Scientist: How does a nanobody grip a site that mixes charged and polar helix residues with hydrophobic strands and a leucine-bearing loop? The target is a bacterial acyl-ACP thioesterase N-terminal hotdog domain-containing protein.

Target sequence: MERFEKKILVCKDDLDDLQHVNNVRYVQWIQDISKEHWQNVAPKEMKTGILWVVKNHNIDYASSAVLGDTILIKTHIAATKGAISVRCVEMYNNKTNQLLVRSHTEWCLLNALTLKPIRISEAIKEVFVSK

Starting nanobody: QVQLVESGGGLVQAGGSLRLSCAASGRTSGITRMGWFRQAPGKEREFVAVVNVRTGRTDYAHSVKGRFTISRDNAKNTVYLQMNSLKPEDTAVYYCAVLSEIYDGIYKLYWGQGTQVTVSS

Here is the predicted structure of the unmutated complex.
Amino acid sequence: MERFEKKILVCKDDLDDLQHVNNVRYVQWIQDISKEHWQNVAPKEMKTGILWVVKNHNIDYASSAVLGDTILIKTHIAATKGAISVRCVEMYNNKTNQLLVRSHTEWCLLNALTLKPIRISEAIKEVFVSK
Amino acid sequence: QVQLVESGGGLVQAGGSLRLSCAASGRTSGITRMGWFRQAPGKEREFVAVVNVRTGRTDYAHSVKGRFTISRDNAKNTVYLQMNSLKPEDTAVYYCAVLSEIYDGIYKLYWGQGTQVTVSS
């Protein structure tokens, strides 16, 4: 299973009134790494004429992060069925390896012109499996 | 969040016309496409028409080309479907759909509640 990773530094603008990372910010980061992964692995021609829409997020907030923490974010495709791709995102405190967030997001593949759901091809599945 | 309010459905004789409306409200700044789908009893929901909000480009299902016209009010987030020369096979629940960019390249598809169109022979 191919995994895609990145690190981010928690800044003041990421925090809520309790001085922890805002829960909405985690949702933004889940969406960011998902887009980045697809953009990184998919050839240009494969991206033409299709689009991914978010269908739902299921997010478990296990622990807090604070100003100055570095977060290691990892993602992979957990399951594929029909037009639906289920993406796992996990976030860890980079120093302590403590799990901060685990999520599963359903993404639906659409024809960009007609907005009709289309089956995820074997070619698309292969871009997430290689390497 | 995008809310969709549909209107204009009803009963009409074959050969007649109806005009459907769908007004979008809420977080409308991200809307990129507005369109119509329909679902007849026992059938899958099918594409009818779409307009690209940025370019004005329209596209239609083959079965409605030349009879249906999709249009948009530039000052309002409202899309219309003018349905002419209606046939009994056009009978369906018509759904408004809106594609919105909710966050930097992330999209969500919103649906209306549907409006019944019945074409009697």

Colleague: It has to combine nonpolar packing with well-placed hydrogen bonds. All structures and outcomes here are computed predictions, not measurements. Numbering runs sequentially along each chain, without an antibody scheme.

In the binder's CDR3 loop, Y103, D104 and I106 meet the target's helix, while Y107 forms a backbone-to-backbone hydrogen bond with target V54. Binder R33, F37, F47, D59 and L99 gather around the target's loop at L113, T114 and L115.

Scientist: What does the first step, D59Y+L99F, do to affinity?

Colleague: It sharply reduces predicted affinity. Binder D59, in CDR2, rests against target L113, and binder L99, in CDR3, against target L51 and L115. With both replacements, the nanobody has no reliable placement on the target. The aromatic rings may be too bulky, though either could be responsible.

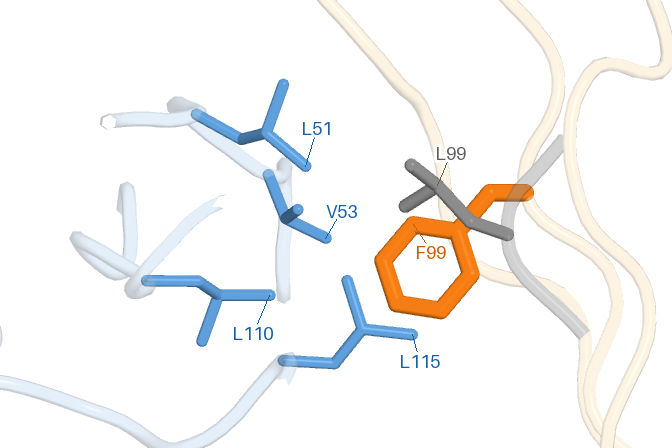
L99F near target L51, V53, L110 and L115, with the old side chain gray, the new one orange and the target's residues blue. Throughout, dashed lines are the polar contacts of just the one model drawn; the text counts only contacts that most of the models share.

Scientist: In the model, does V50N+I106G tighten or loosen the complex?

Colleague: It loosens the modelled complex greatly. Binder V50, in CDR2, only grazes target L113, but binder I106 nestles against target Q31, K35 and W107. Glycine removes that side chain altogether, a plausible cost, although the variant's own contacts are too uncertain to read.

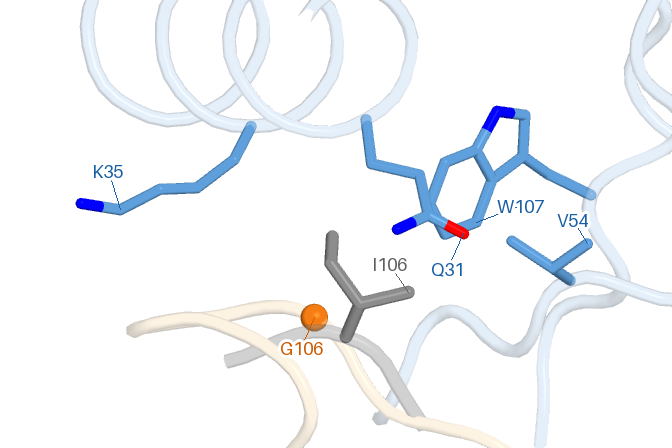
I106G beside target Q31, K35, V54 and W107.

Scientist: Does D104P+I106V enhance binding?

Colleague: No, predicted binding falls steeply. Binder D104 makes a salt bridge and a backbone hydrogen bond with target K35. Proline removes the charge and constrains the backbone, while valine shortens the side chain at 106. Either might explain why no convincing complex emerges.

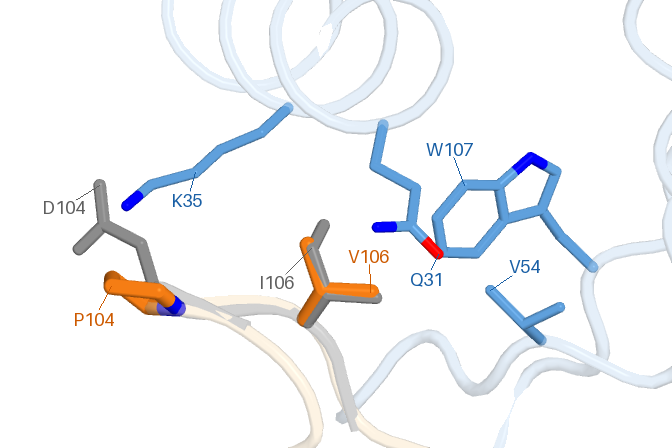
D104P+I106V with target Q31, K35, V54 and W107.

Scientist: Would you keep Y103K+I106L or drop it?

Colleague: Drop it; computed binding suffers badly, and the placement becomes uncertain. Binder Y103 lies against target Q28, Q31 and D32 and hydrogen-bonds to D32. Lysine could in principle pair with that aspartate, but it lacks the ring's broad face. Leucine also moves the branch point at 106, which may spoil the fit.

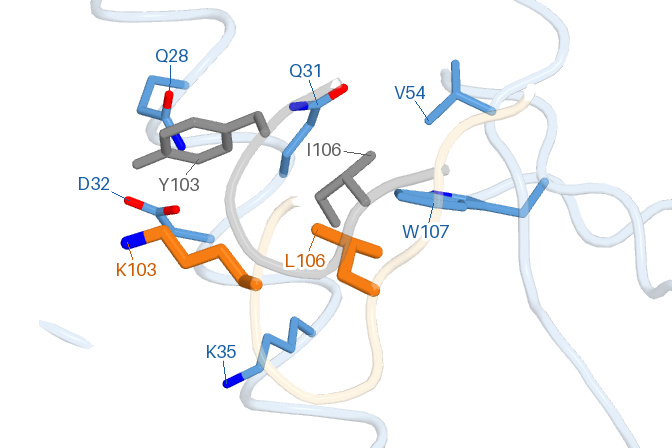
Y103K+I106L among target Q28, Q31, D32, K35 and W107.

Scientist: How does K108G+L109M affect affinity?

Colleague: Predicted affinity drops a long way. Binder K108 brushes target V53 and V54, and binder L109 brushes target V53, L110 and L115. Such light contacts don't explain losing a well-defined complex. Perhaps these residues support the shape of CDR3, which glycine would make more flexible.

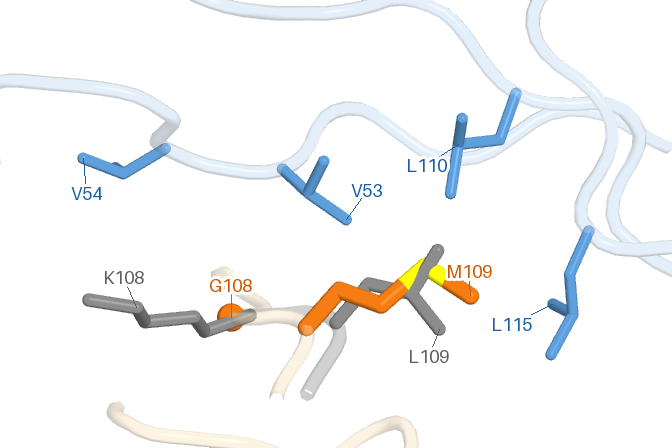
K108G+L109M alongside target V53, V54, L110 and L115.

Scientist: Is the complex tighter or looser with L99N+I102L?

Colleague: Much looser in the model, with no dependable arrangement. Binder I102 hardly reaches target Q31, whereas binder L99 sits against target L51 and L115. Asparagine's polar amide probably suits those leucines poorly, but this step doesn't separate the replacements.

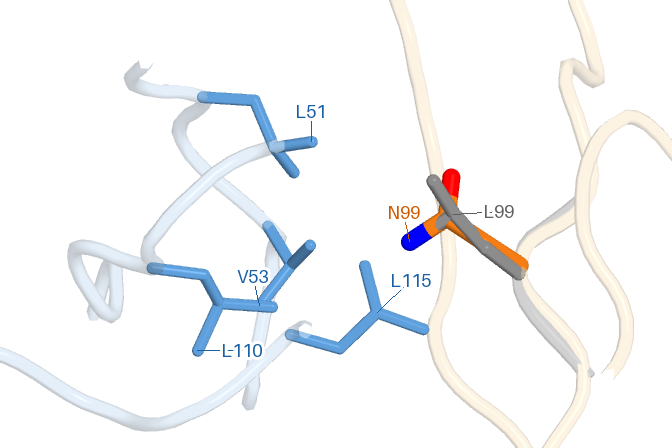
L99N laid onto the earlier design's pose, near target L51, V53, L110 and L115.

Scientist: Does G105P+I106V improve binding?

Colleague: No, expected binding is far weaker, and the new contacts are unresolved. Binder G105 only skims target K35, but glycine can adopt backbone angles that proline cannot. The loop may need that freedom, or it may miss isoleucine's reach toward target W107.

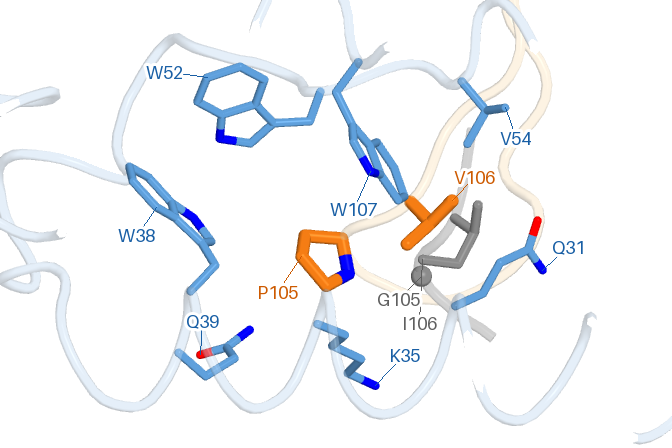
G105P+I106V with target Q31, K35, W38, W52 and W107.

Scientist: Is R33L+L109V one to keep or drop?

Colleague: Drop it; predicted binding is much worse, with no settled placement. Binder R33, in CDR1, leans on target L115. Leucine looks a natural partner there, but it is shorter than arginine and has no polar tip. That may matter, as may the smaller side chain at binder position 109.

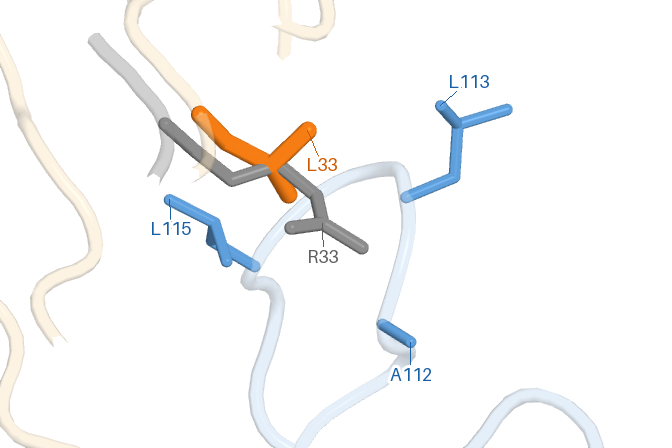
R33L next to target A112, L113 and L115.

Scientist: What happens to affinity with D104Q+L109V?

Colleague: Computed affinity falls heavily. Glutamine is longer than aspartate and cannot form the salt bridge to target K35, while valine trims a binder residue that only lightly meets the target. Without a trustworthy complex, I can't say which matters.

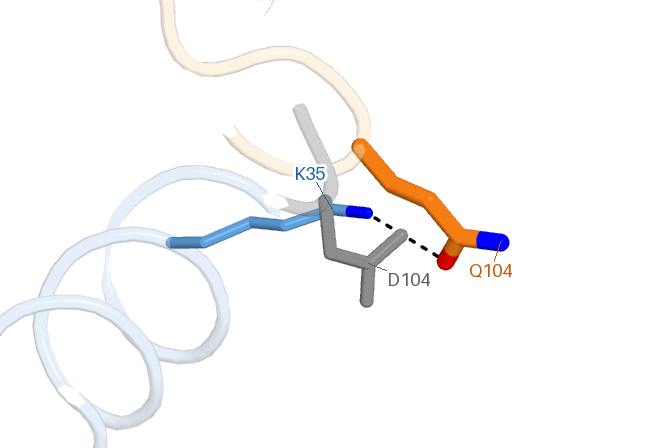
D104Q beside target K35.

Scientist: Does D104N+I106V tighten or loosen the complex?

Colleague: It loosens the modelled complex severely, leaving no clear interface. Asparagine keeps aspartate's size but gives up the charge facing target K35. Every variant containing I106V has fared badly, which casts suspicion on it, though it always has a partner. The starting nanobody is still the best design so far.

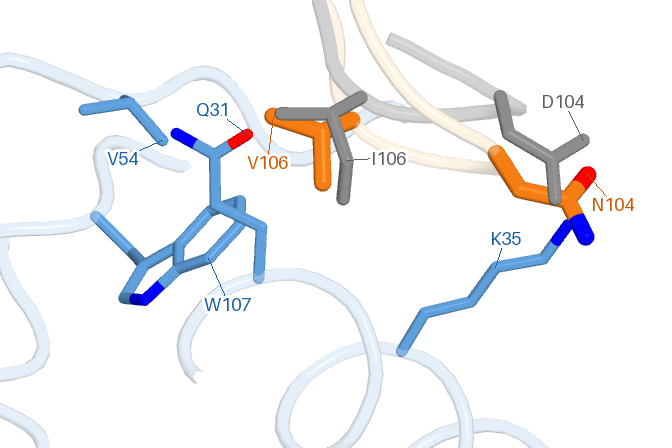
D104N+I106V near target Q31, K35, V54 and W107.

Scientist: Does G105D+K108E enhance binding?

Colleague: No, predicted binding is greatly reduced. Both binder residues make only glancing contacts beforehand, and afterward the nanobody cannot be placed with any certainty. An aspartate near target K35 might seem attractive, but it costs the loop a flexible glycine. Together with the glutamate, it also adds negative charge to a CDR3 that already carries D104. Either effect could distort the loop.

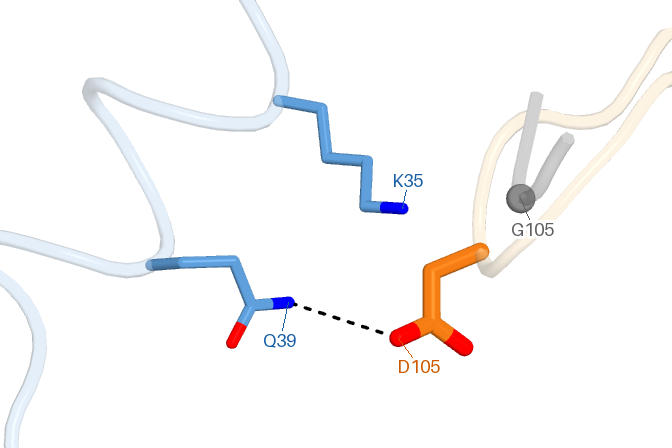
G105D near target K35 and Q39.

Scientist: Would you keep R33K+D104N or drop it?

Colleague: Keep it; predicted binding improves greatly, and this becomes the best design so far. Binder K33 still lies against target L115 and adds a hydrogen bond to the backbone of target A112. Binder N104 loses the salt bridge to target K35 but retains the backbone hydrogen bond, so the bridge is dispensable here. That makes valine the likelier culprit in D104N+I106V. Lysine's new bond may contribute to the gain, but neither replacement is isolated. Both carry forward.

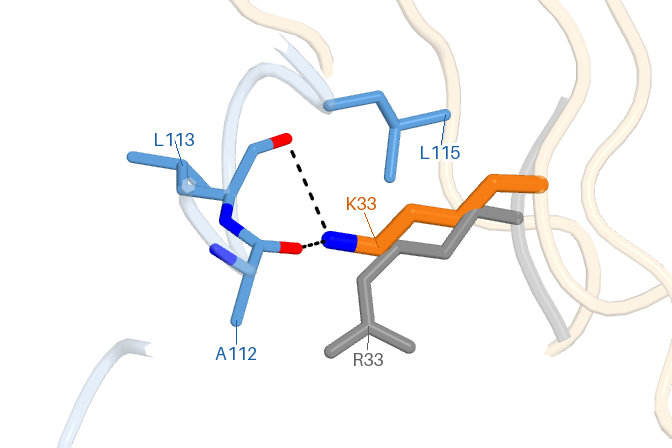
R33K beside target A112, L113 and L115.

Scientist: From that design, what does Y103K+N104A do to affinity?

Colleague: It cuts predicted affinity drastically, and no credible complex remains. Alanine could in principle keep a backbone hydrogen bond to target K35, whereas lysine removes the ring lying along target Q28, Q31 and D32. Both variants with Y103K fare badly, suggesting that a positive charge is no substitute for the tyrosine, although the accompanying replacements may share the blame.

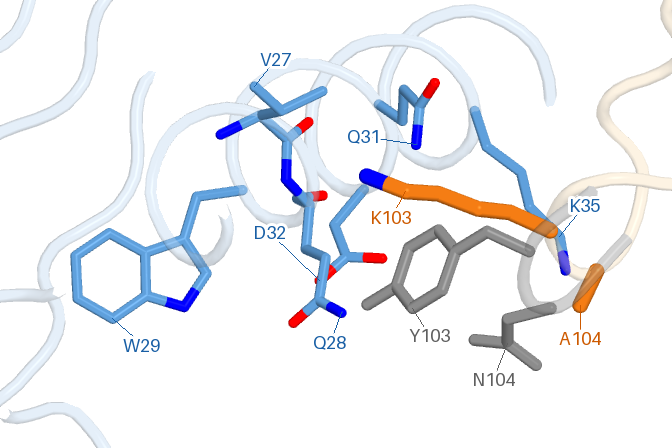
Y103K+N104A laid onto the earlier design's pose, with target Q28, Q31, D32 and K35.

Scientist: Does K33Y+Y107V make the complex tighter or looser?

Colleague: Far looser in the model, with its geometry in doubt. At binder position 33, a rigid ring replaces the flexible lysine that reaches the backbone of target A112. At binder position 107, valine removes the ring resting on target L51. The backbone bond to target V54 doesn't itself require tyrosine, but the ring may help hold that stretch in position.

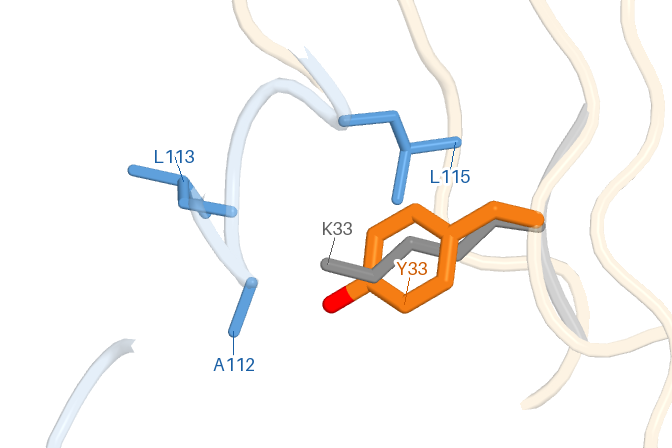
K33Y laid onto the earlier design's pose, next to target A112, L113 and L115.

Scientist: Does D59P+G105S strengthen binding?

Colleague: No, computed binding weakens markedly, and the new contacts can't be trusted. Binder D59 sits against target L113, and proline there removes a backbone hydrogen-bond donor, which could disturb CDR2. Serine adds a side chain where binder G105 passes close to target K35. Either replacement may be upsetting the binder's backbone shape.

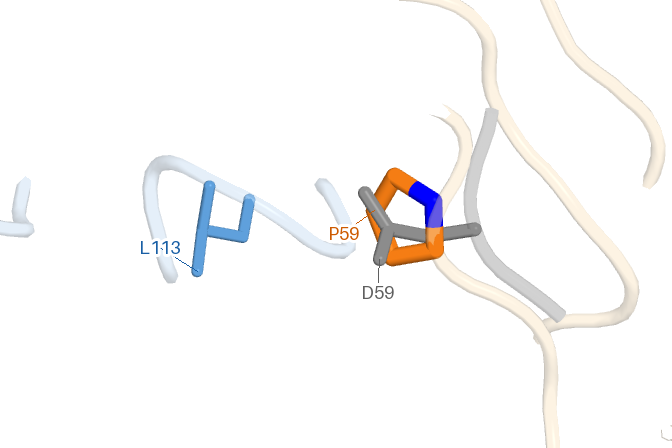
D59P beside target L113.

Scientist: Should G105S+I106T be kept or dropped?

Colleague: Dropped; expected binding deteriorates severely, and the interface is undefined. Threonine branches as isoleucine does, but it is shorter and carries a hydroxyl, probably a poor match for target W107 and the nonpolar stem of target K35. Every variant altering binder G105 or I106 has done badly, so both replacements are suspect.

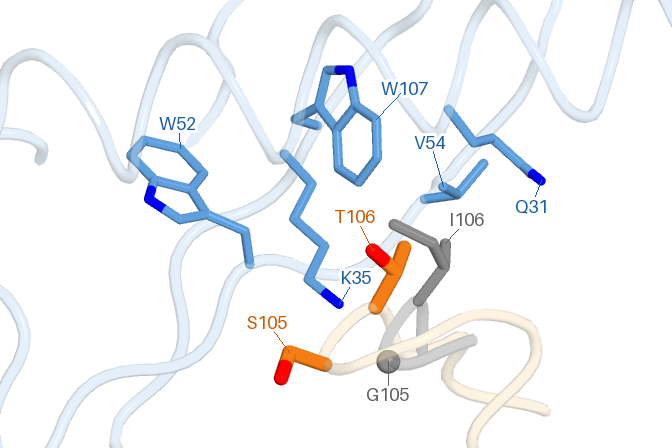
G105S+I106T laid onto the earlier design's pose, among target Q31, K35, W52, V54 and W107.

Scientist: How does affinity respond to N104Y+K108I?

Colleague: Predicted affinity plunges. Beforehand, binder N104 bonds to target K35 through its backbone, and binder K108 lightly meets target V53, V54 and K55. The variant has no reliable placement, so its contacts offer no explanation. Tyrosine may be too large for a position that accommodates aspartate and asparagine, or the branched isoleucine may alter the loop.

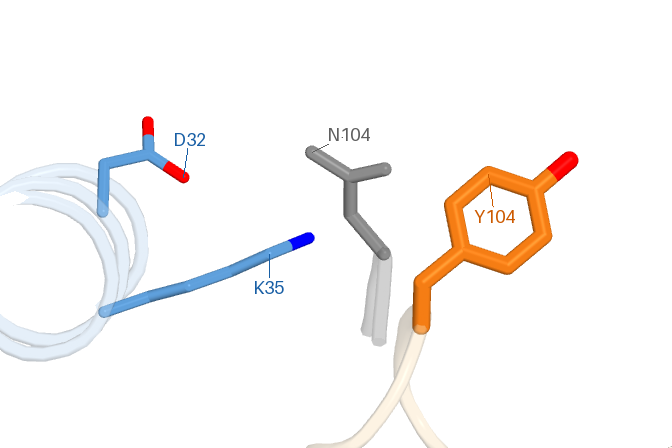
N104Y near target D32 and K35.

Scientist: In the model, does N52D+D59T tighten or loosen the complex?

Colleague: It tightens the modelled complex greatly, and both replacements join the best design so far. Binder position 52, in CDR2, has no consistent target contact as either asparagine or aspartate. Binder T59 rests against target L113 as D59 does, and an uncharged side chain with a methyl group plausibly suits that leucine better. An indirect effect of N52D remains possible, though.

Elsewhere, binder F47 gains contact with target K116, and binder K33 loses its hydrogen bond to target A112. That bond therefore appears unnecessary for strong predicted binding.

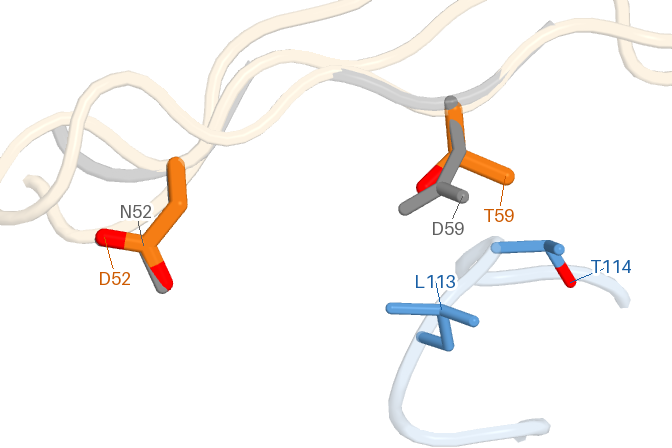
N52D+D59T with target L113 and T114.

Scientist: Which design is best overall?

Colleague: The one carrying R33K+N52D+D59T+D104N. Its predicted binding is far better than the starting nanobody's, and its interface is modelled with confidence.

Final nanobody: QVQLVESGGGLVQAGGSLRLSCAASGRTSGITKMGWFRQAPGKEREFVAVVDVRTGRTTYAHSVKGRFTISRDNAKNTVYLQMNSLKPEDTAVYYCAVLSEIYNGIYKLYWGQGTQVTVSS

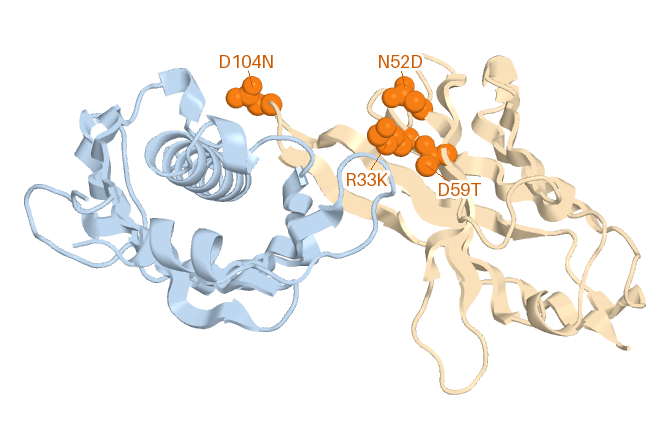
The whole final complex, with the target pale blue, the binder pale orange and the side chains that differ from the start as orange spheres.

Scientist: So what does this target want from a binder?

Colleague: The predictions favor a CDR3 that spans the target's helix and strands. Binder Y103 supplies a ring and a hydrogen bond to target D32, binder I106 supplies branched hydrophobic bulk against target W107, and binder Y107 covers target L51 while pairing with the backbone of target V54. A compact polar residue suits binder position 104, and it needn't be charged.

Around the target's loop, they favor mostly nonpolar packing. Binder K33, F37, V50 and L99 surround target L115, the binder's framework F47 meets target T114 and K116, and the small, neutral binder T59 lies against target L113.

They disfavor variants that shrink or reshape binder I106, replace G105, remove either of those tyrosines, or introduce proline at 59 or 104. The same goes for leucine or tyrosine at 33, phenylalanine or asparagine at 99, and changes at the lightly contacting K108 and L109. Because all the replacements come in pairs, each of these single-position preferences remains an inference.